Reading a minibinder's interface with a DUF427 domain-containing protein

The surface this binder covers on its target, a DUF427 domain-containing protein, is made mostly of loops, with some strand alongside. It offers aliphatic side chains, a neighbouring histidine and tryptophan, and charges of both signs.

Target sequence: MKAIWNNQIVAESANTIIIENNHYFPPESINPTYFKDSDTTSTCHWKGTANYKTIVVDGVANEDAAWYYANPSALAKGIAGYYAFWKGVKIES

The starting design, a helical minibinder of 93 residues: NNLEELIAELEEQIEQIEEILEELAELEKENPEKADEIREVREILKEILKAIREDIRELKEEGKEPTPEAIPRKHSYKDLIEFARIFRDEILQ

Predicted structure:
């Protein structure tokens, strides 16, 4: 699977986990040069608190376009540090 | 009837979660070294049951037909139930 923003692959893995129709990419599969920290969080009632990252490719920013669970609940510990994408980030195989 | 089908799916999910809760309650007694983690998962599942029962009550009392695309996506607990089963099975090994 590939995650694409502004015509660049920002994450690529054959080992994504699908949860609630989102592909979760292993932490080692991202290109970290495209990711910036964000102070945005959200709470899932069964996965825990999600942190966000902003994706920037060639100066084109997509704020909070990635989320991950640094410290998920016991139910979701299998995706600790995995990245999922929204806000127009293209997911393709 | 789309509303009746949605309520039946939610009631089936309640039954599945209640079965897992019963199994985890026994596993908690049998596995004191994992009891804190099992208890965390049981509390999450109990909160989900409260949410599902509230959804059913609102659907029955208000009598409004939900939009087909909004309700299934918003109230699908399939992946949570799958992860709860994986958690149970990991303890059983």
């Amino acid at each position: 699977m590939k995650a694409i923003w502004n015509n660049q692959i920002v994450a690529e893995s054959a080992n994504t986990i699908i949860i609630e129709n989102n592909h979760y990419f292993p932490p080692e599969s991202i290109n970290p040069t495209y990711f910036k920290d964000s102070d945005t969080t959200s709470t899932c009632h069964w996965k825990g608190t999600a942190n966000y990252k902003t994706i920037v490719v060639d100066g084109v920013a997509n704020e909070d376009a990635a989320w991950y669970y640094a410290n998920p609940s016991a139910l979701a510990k299998g995706i600790a540090g995995y990245y999922a994408f929204w806000k127009g980030v293209k997911i393709e195989s | 009837n789309n509303l009746e089908e949605l309520i039946a799916e939610l009631e089936e999910q309640i039954e599945q979660i209640e079965e897992i809760l019963e199994e985890l309650a026994e596993l908690e007694k049998e596995n004191p070294e994992k009891a804190d983690e099992i208890r965390e998962v049981r509390e999450i599942l109990k909160e989900i049951l409260k949410a599902i029962r509230e959804d059913i009550r609102e659907l029955k009392e208000e009598g409004k037909e939900p939009t087909p695309e909004a309700i299934p996506r918003k109230h699908s607990y399939k992946d949570l139930i799958e992860f709860a089963r994986i958690f149970r099975d990991e303890i059983l090994q």

All structures and binding effects described here are computed, and none is measured.

At the start, the binder's second helix meets target His45, Trp46, Ala74, Leu75 and Lys77, while its third helix lies against target Ile19, Glu20 and Trp46. Every substitution is in the binder, and each design is built from, and compared with, the best design so far.

Suppose we claim that Val41 to Met with Asp79 to Ile would impair recognition of the target. True? Prediction: true, recognition is greatly impaired. Binder Val41 rests on target Leu75, and binder Asp79 touches target Ile19 and Glu20, hydrogen bonding to the latter's backbone. The variant cannot be placed reliably, so we have no new contacts to inspect. An isoleucine side chain cannot make that bond, but either substitution could be responsible.

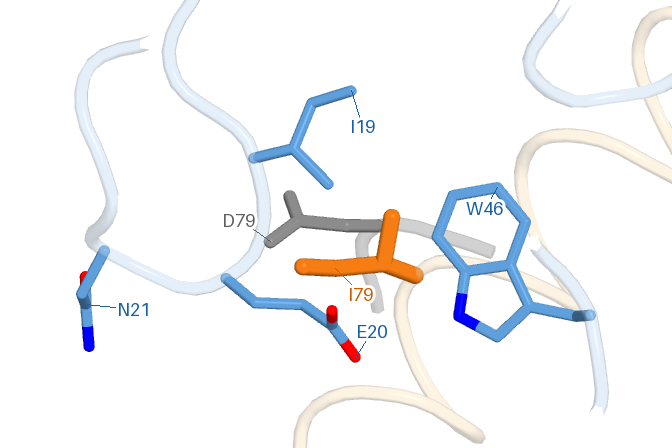
Binder Asp79 to Ile, with the old side chain in gray, the new one in orange, and target Ile19, Glu20, Asn21 and Trp46 in blue. Only one of the repeated predictions is pictured each time, with dashes for its possible hydrogen bonds; some don't hold up in repeat predictions, and the text doesn't count them.

How would you classify binding after Asp79 to Asn with Phe87 to Tyr: increased, decreased or unchanged? Prediction: essentially unchanged. Asparagine, close to aspartate in shape, preserves its packing and backbone hydrogen bond. Tyrosine settles against target Ala74 and Leu75, which phenylalanine only grazes, while binder Glu37 loses its salt bridge to target Lys77. These effects may offset each other, and we keep the starting design.

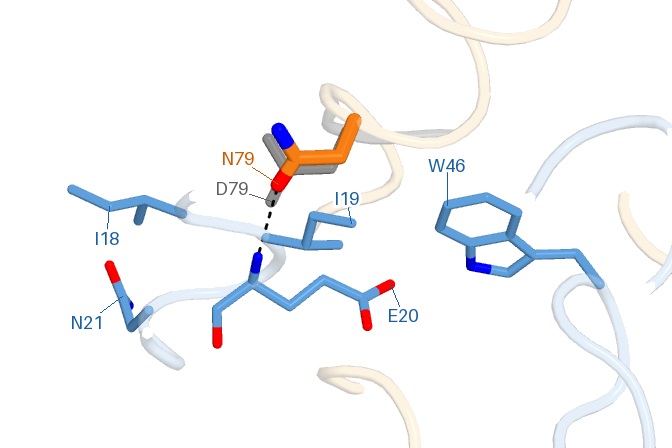
Binder Asp79 to Asn, beside target Ile19, Glu20, Asn21 and Trp46.

Which better describes the Leu80 to Tyr variant, a stronger binder or a weaker one? Prediction: a much weaker one. The leucine lies against target Trp46, and with tyrosine no dependable bound arrangement emerges. Perhaps the space beside the tryptophan cannot take a large, rigid ring.

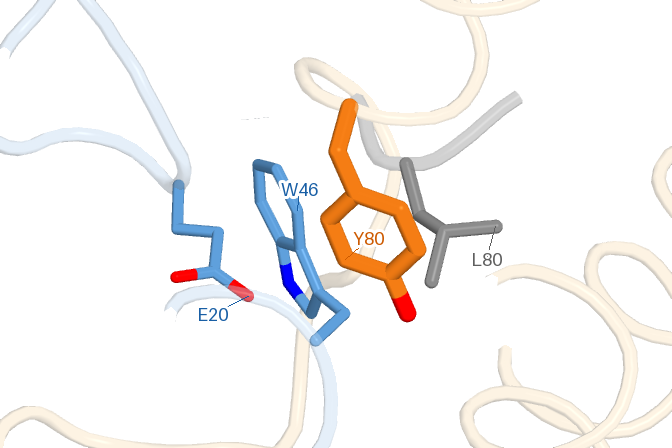
Binder Leu80 to Tyr, with target Glu20 and Trp46.

A quick check on Pro72 to Phe with Leu80 to Gln: gain, loss or wash? Prediction: a large gain. Proline has no lasting target contact, whereas phenylalanine reaches target Glu20, and glutamine keeps leucine's contact with target Trp46. The binder also shifts: its Glu40 and Val41 now pack against target Ala74, and its Ser76 hydrogen bonds to target Glu20, although its Asp79 stops packing against that glutamate. We cannot divide the credit, and both substitutions carry forward.

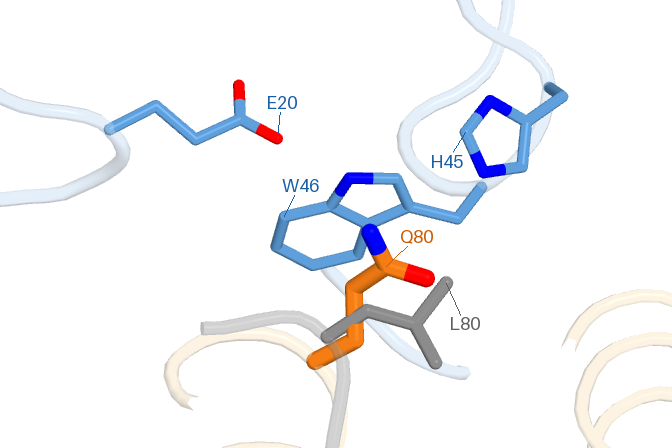
Binder Leu80 to Gln, with target Glu20, His45 and Trp46.

Compared with this new best design so far, does Ala51 to Phe improve binding? Prediction: no, binding is on a par. The ring reaches target His45, where alanine makes no steady contact, but the hydrogen bond from binder Ser76 to target Glu20 disappears. The trade appears even, and the substitution is not kept here.

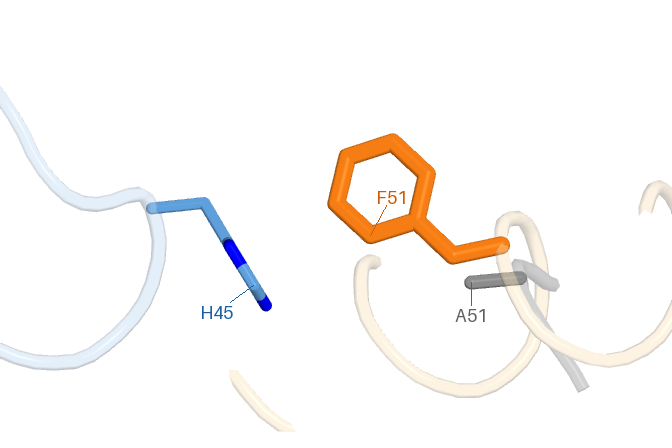
Binder Ala51 to Phe, beside target His45.

What affinity change would you expect from Ile48 to Ser? Prediction: an increase. Although binder Ile48 touches target His45 in the starting design, it has no persistent contact in the best design so far. Serine hydrogen bonds to that histidine, and binder Asp79 gains packing against target Trp46. A small hydroxyl-bearing side chain seems to suit the polar imidazole ring, and serine carries forward.

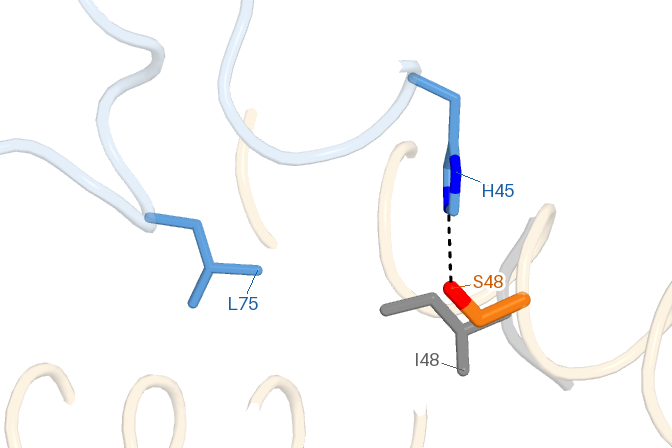
Binder Ile48 to Ser, with target His45 and Leu75.

Consider the statement that Phe87 to Trp would impair recognition. Is it true? Prediction: true, recognition is impaired. Phenylalanine only brushes target Ala74 and Lys77, and tryptophan adds just a glancing touch on target Leu75. Meanwhile, binder Phe83 loses target Ala76 and Ile79, and binder Glu90 loses its salt bridge to target Lys77. The bigger ring apparently disturbs its neighbours for little return.

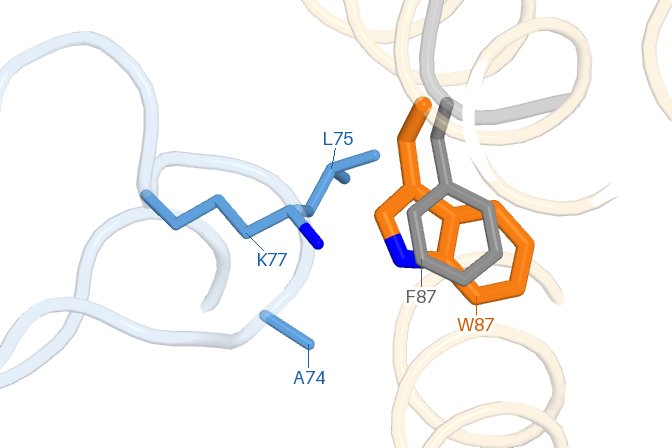
Binder Phe87 to Trp, with target Ala74, Leu75 and Lys77.

Is binding increased, decreased or unchanged by Ser48 to Gln? Prediction: decreased. The hydrogen bond to target His45 goes, glutamine finds no stable partner on the target, and binder Asp79 comes away from target Trp46. Polarity alone seems insufficient, probably because the longer side chain puts its polar group in a different place.

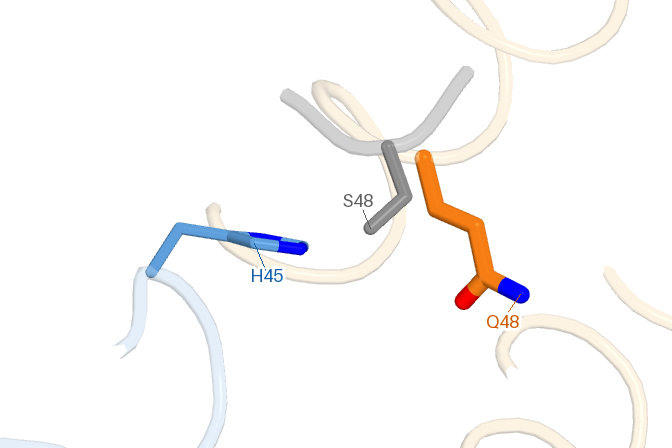
Binder Ser48 to Gln, beside target His45.

Does Ser48 to Leu with Gln80 to Met make a stronger binder or a weaker one? Prediction: a much weaker one. Leucine gives up serine's hydrogen bond to target His45 and makes no lasting contact. Methionine retains target Trp46 and adds His45, and binder Phe87 gains target Lys77, but binder Asp79 loses the tryptophan. The added packing does not appear to make up for the missing polar groups.

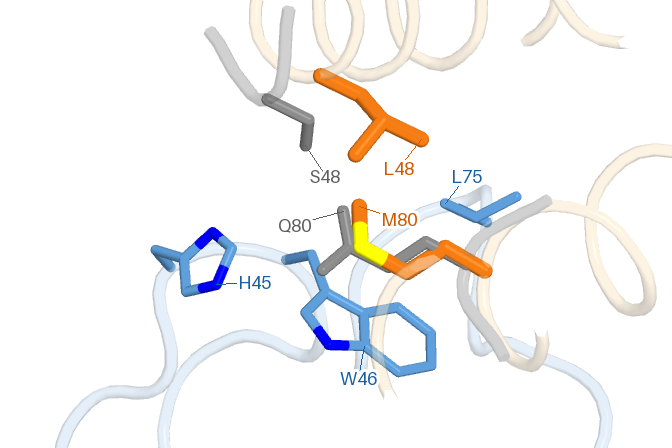
Binder Gln80 to Met and Ser48 to Leu, with target His45, Trp46 and Leu75.

Now take Ser76 to Lys with Asp79 to Phe: gain, loss or wash? Prediction: a large loss. Binder Ser76 hydrogen bonds to target Glu20 and Trp46, while binder Asp79 bonds to that glutamate's backbone and touches target Ile19 and Trp46. The variant has no trustworthy placement. Bulky replacements plausibly disrupt this close polar network, though their separate effects are unknown.

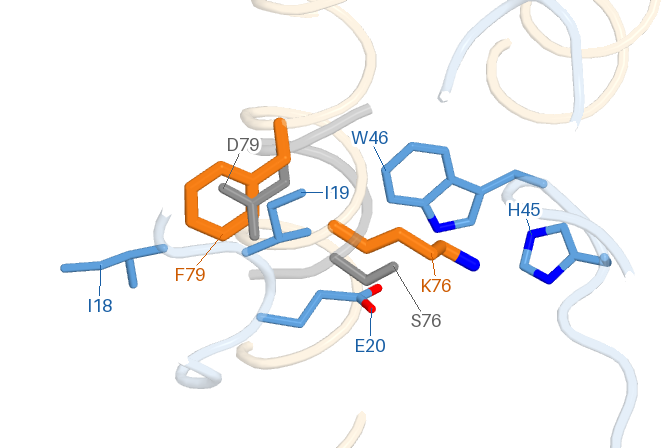
Binder Asp79 to Phe and Ser76 to Lys, with target Ile19, Glu20, His45 and Trp46.

Can you tell whether Gln80 to Met alone improves on the best design so far? Prediction: no, binding declines. Both side chains contact target Trp46, but with methionine, binder Asp79 loses that tryptophan and binder Phe83 loses target Ala76. Glutamine may seat the helix more favorably. The decline is milder than when Ser48 to Leu is included, suggesting that the leucine carries its own cost.

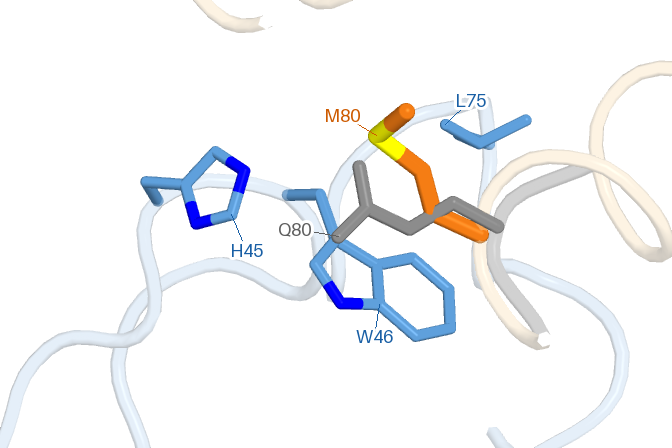
Binder Gln80 to Met, with target His45, Trp46 and Leu75.

What is the expected affinity change for Asp79 to Met with Phe83 to Ile? Prediction: a large decrease. Methionine keeps aspartate's packing but lacks its hydrogen bond to the backbone of target Glu20. Binder Phe83 spans target Ile19, Trp46, Leu75, Ala76 and Ile79, of which the smaller isoleucine reaches only Trp46 and Leu75. Both the lost bond and the poorer hydrophobic coverage may contribute.

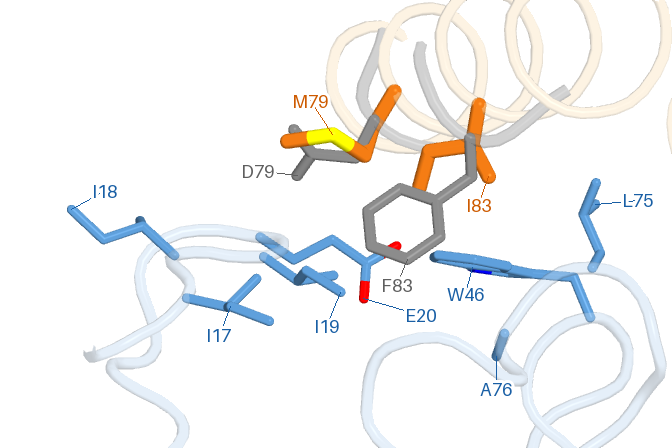
Binder Phe83 to Ile and Asp79 to Met, with target Ile19, Glu20, Trp46, Leu75 and Ala76.

True or false: would Phe72 to Lys with Gln80 to Val impair recognition? Prediction: true, recognition suffers. Phenylalanine leans on target Glu20, whereas lysine forms no steady contact despite its complementary charge. Valine still touches target Trp46, as glutamine does. The lost ring contact is a possible cause, but we cannot rule out the valine.

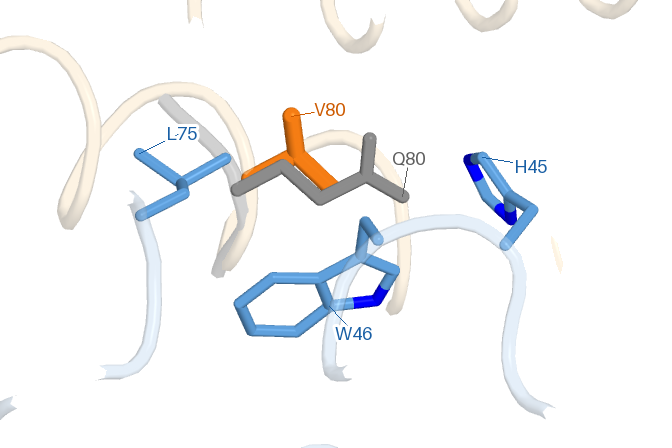
Binder Gln80 to Val, with target His45, Trp46 and Leu75.

Would you class binding after Ala51 to Phe with His75 to Gln as increased, decreased or unchanged? Prediction: increased. Neither original residue holds a target contact. Phenylalanine now lies against target His45, and glutamine lightly touches target Glu20 and Asn21. Ala51 to Phe alone makes little difference in the earlier design, so the benefit could come from the glutamine, the pairing, or the presence of binder Ser48. Both substitutions carry forward.

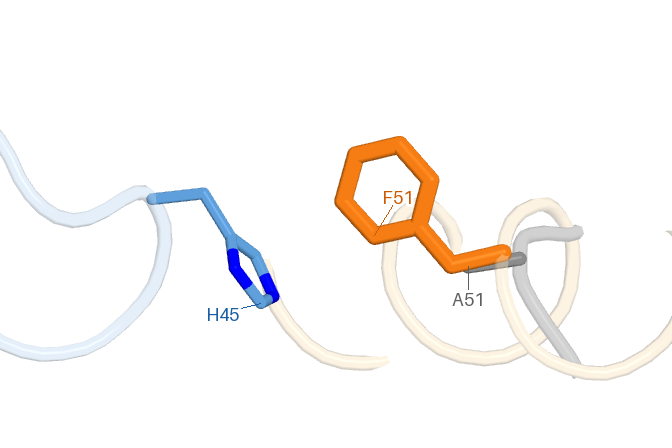
Binder Ala51 to Phe, shown with target His45.

Which describes Val41 to Trp with Glu47 to Asn, a stronger binder or a weaker one? Prediction: a far weaker one. Binder Val41 fits against target Ala74 and Leu75, and binder Glu47 against target His45. The variant's position on the target is too uncertain to read contacts from. Tryptophan may overfill the valine's space, though the asparagine could matter too.

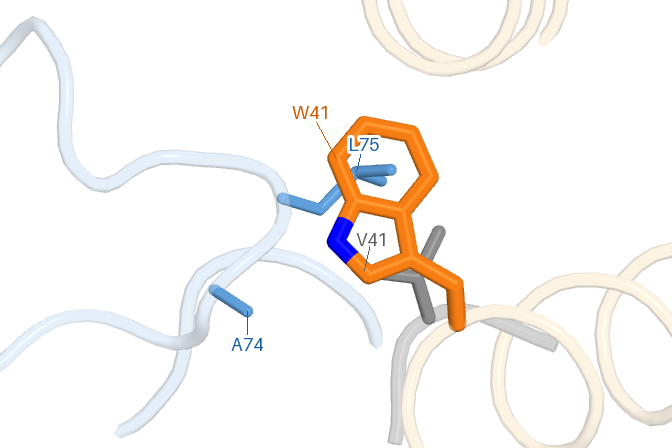
Binder Val41 to Trp, with target Ala74 and Leu75.

Another quick check, on Ile44 to Tyr with Gln80 to Ser: gain, loss or wash? Prediction: a large loss. Isoleucine bridges target Trp46 and Leu75, while tyrosine keeps Trp46 but trades Leu75 for target His45 and Ser73. Binder Glu40 and Val41 both lose target Ala74, including the glutamate's hydrogen bond to its backbone. Serine preserves glutamine's tryptophan contact, and binder Gln75 and Asp79 gain packing against target Glu20. The ring may lever the second helix away, but its effect is not isolated.

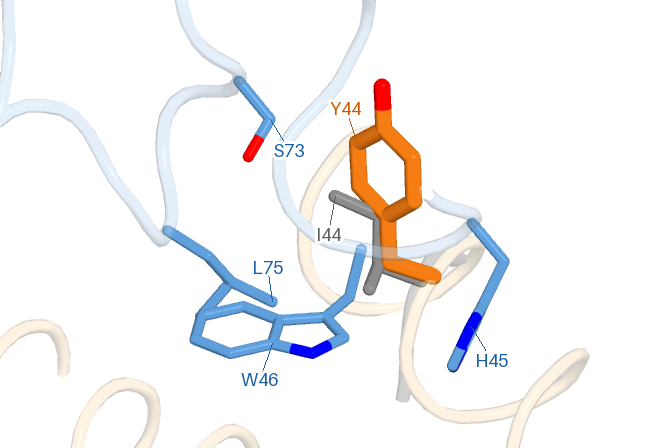
Binder Ile44 to Tyr, with target His45, Trp46, Ser73 and Leu75.

Against the best design so far, does Ile44 to Phe with Phe51 to Asn improve binding? Prediction: no, binding declines sharply. The new ring keeps isoleucine's partners and adds target His45 and Ser73, while asparagine only skims the histidine that binder Phe51 rests on. Binder Ser48 loses its hydrogen bond there, and binder Glu40 and Asp79 lose packing against target Ala74 and Trp46, respectively. Crowding by the ring, reduced cover of the histidine, or both could explain this.

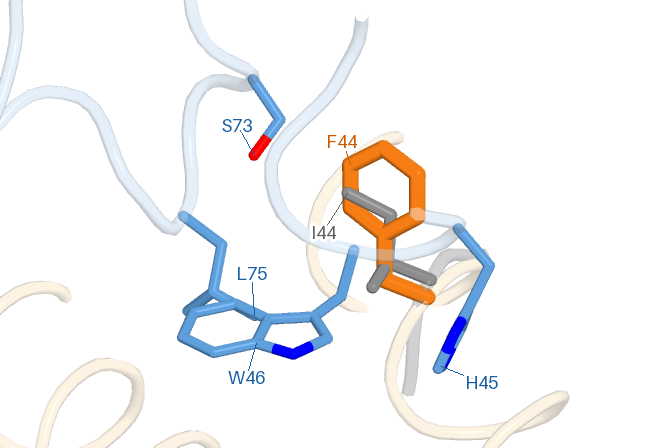
Binder Ile44 to Phe, with target His45, Trp46, Ser73 and Leu75.

The best design overall combines Ile48 to Ser, Ala51 to Phe, Pro72 to Phe, His75 to Gln and Leu80 to Gln. It is predicted to bind far better than the starting design, and its interface is modelled with confidence.

Its sequence: NNLEELIAELEEQIEQIEEILEELAELEKENPEKADEIREVREILKESLKFIREDIRELKEEGKEPTPEAIFRKQSYKDQIEFARIFRDEILQ

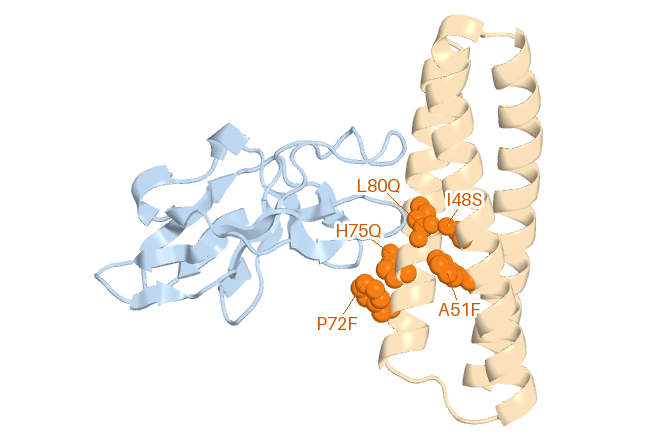
The whole final complex, with the target in pale blue, the binder in pale orange, and side chains that differ from the start as orange spheres.

What, then, does this target want? On the binder's second helix, the predictions favor the compact aliphatic Val41 and Ile44 against target Ala74, Leu75 and Trp46, and a small hydrogen-bonding Ser48 at target His45, which binder Glu47 and Phe51 also touch. On the third helix, they favor aromatic Phe83 across the hydrophobic patch, and short, polar Ser76 and Asp79 bonding to target Glu20, with asparagine apparently tolerated in place of the aspartate. Binder Phe72 with Gln80, and Phe51 with Gln75, are favored as pairs. Acidic binder residues complete the modelled interface, Glu37 and Glu90 pairing with target Lys77 and Glu40 bonding to the backbone of target Ala74.

The predictions disfavor tyrosine or methionine at binder position 80, tryptophan at 87, and the longer side chains tried at 48. Less directly, paired substitutions warn against extra bulk at 41, 44 and 76, hydrophobic replacements at 79, and loss of the ring at 83. Added contacts seem to count for little when they cost the hydrogen bonds and close packing already in place.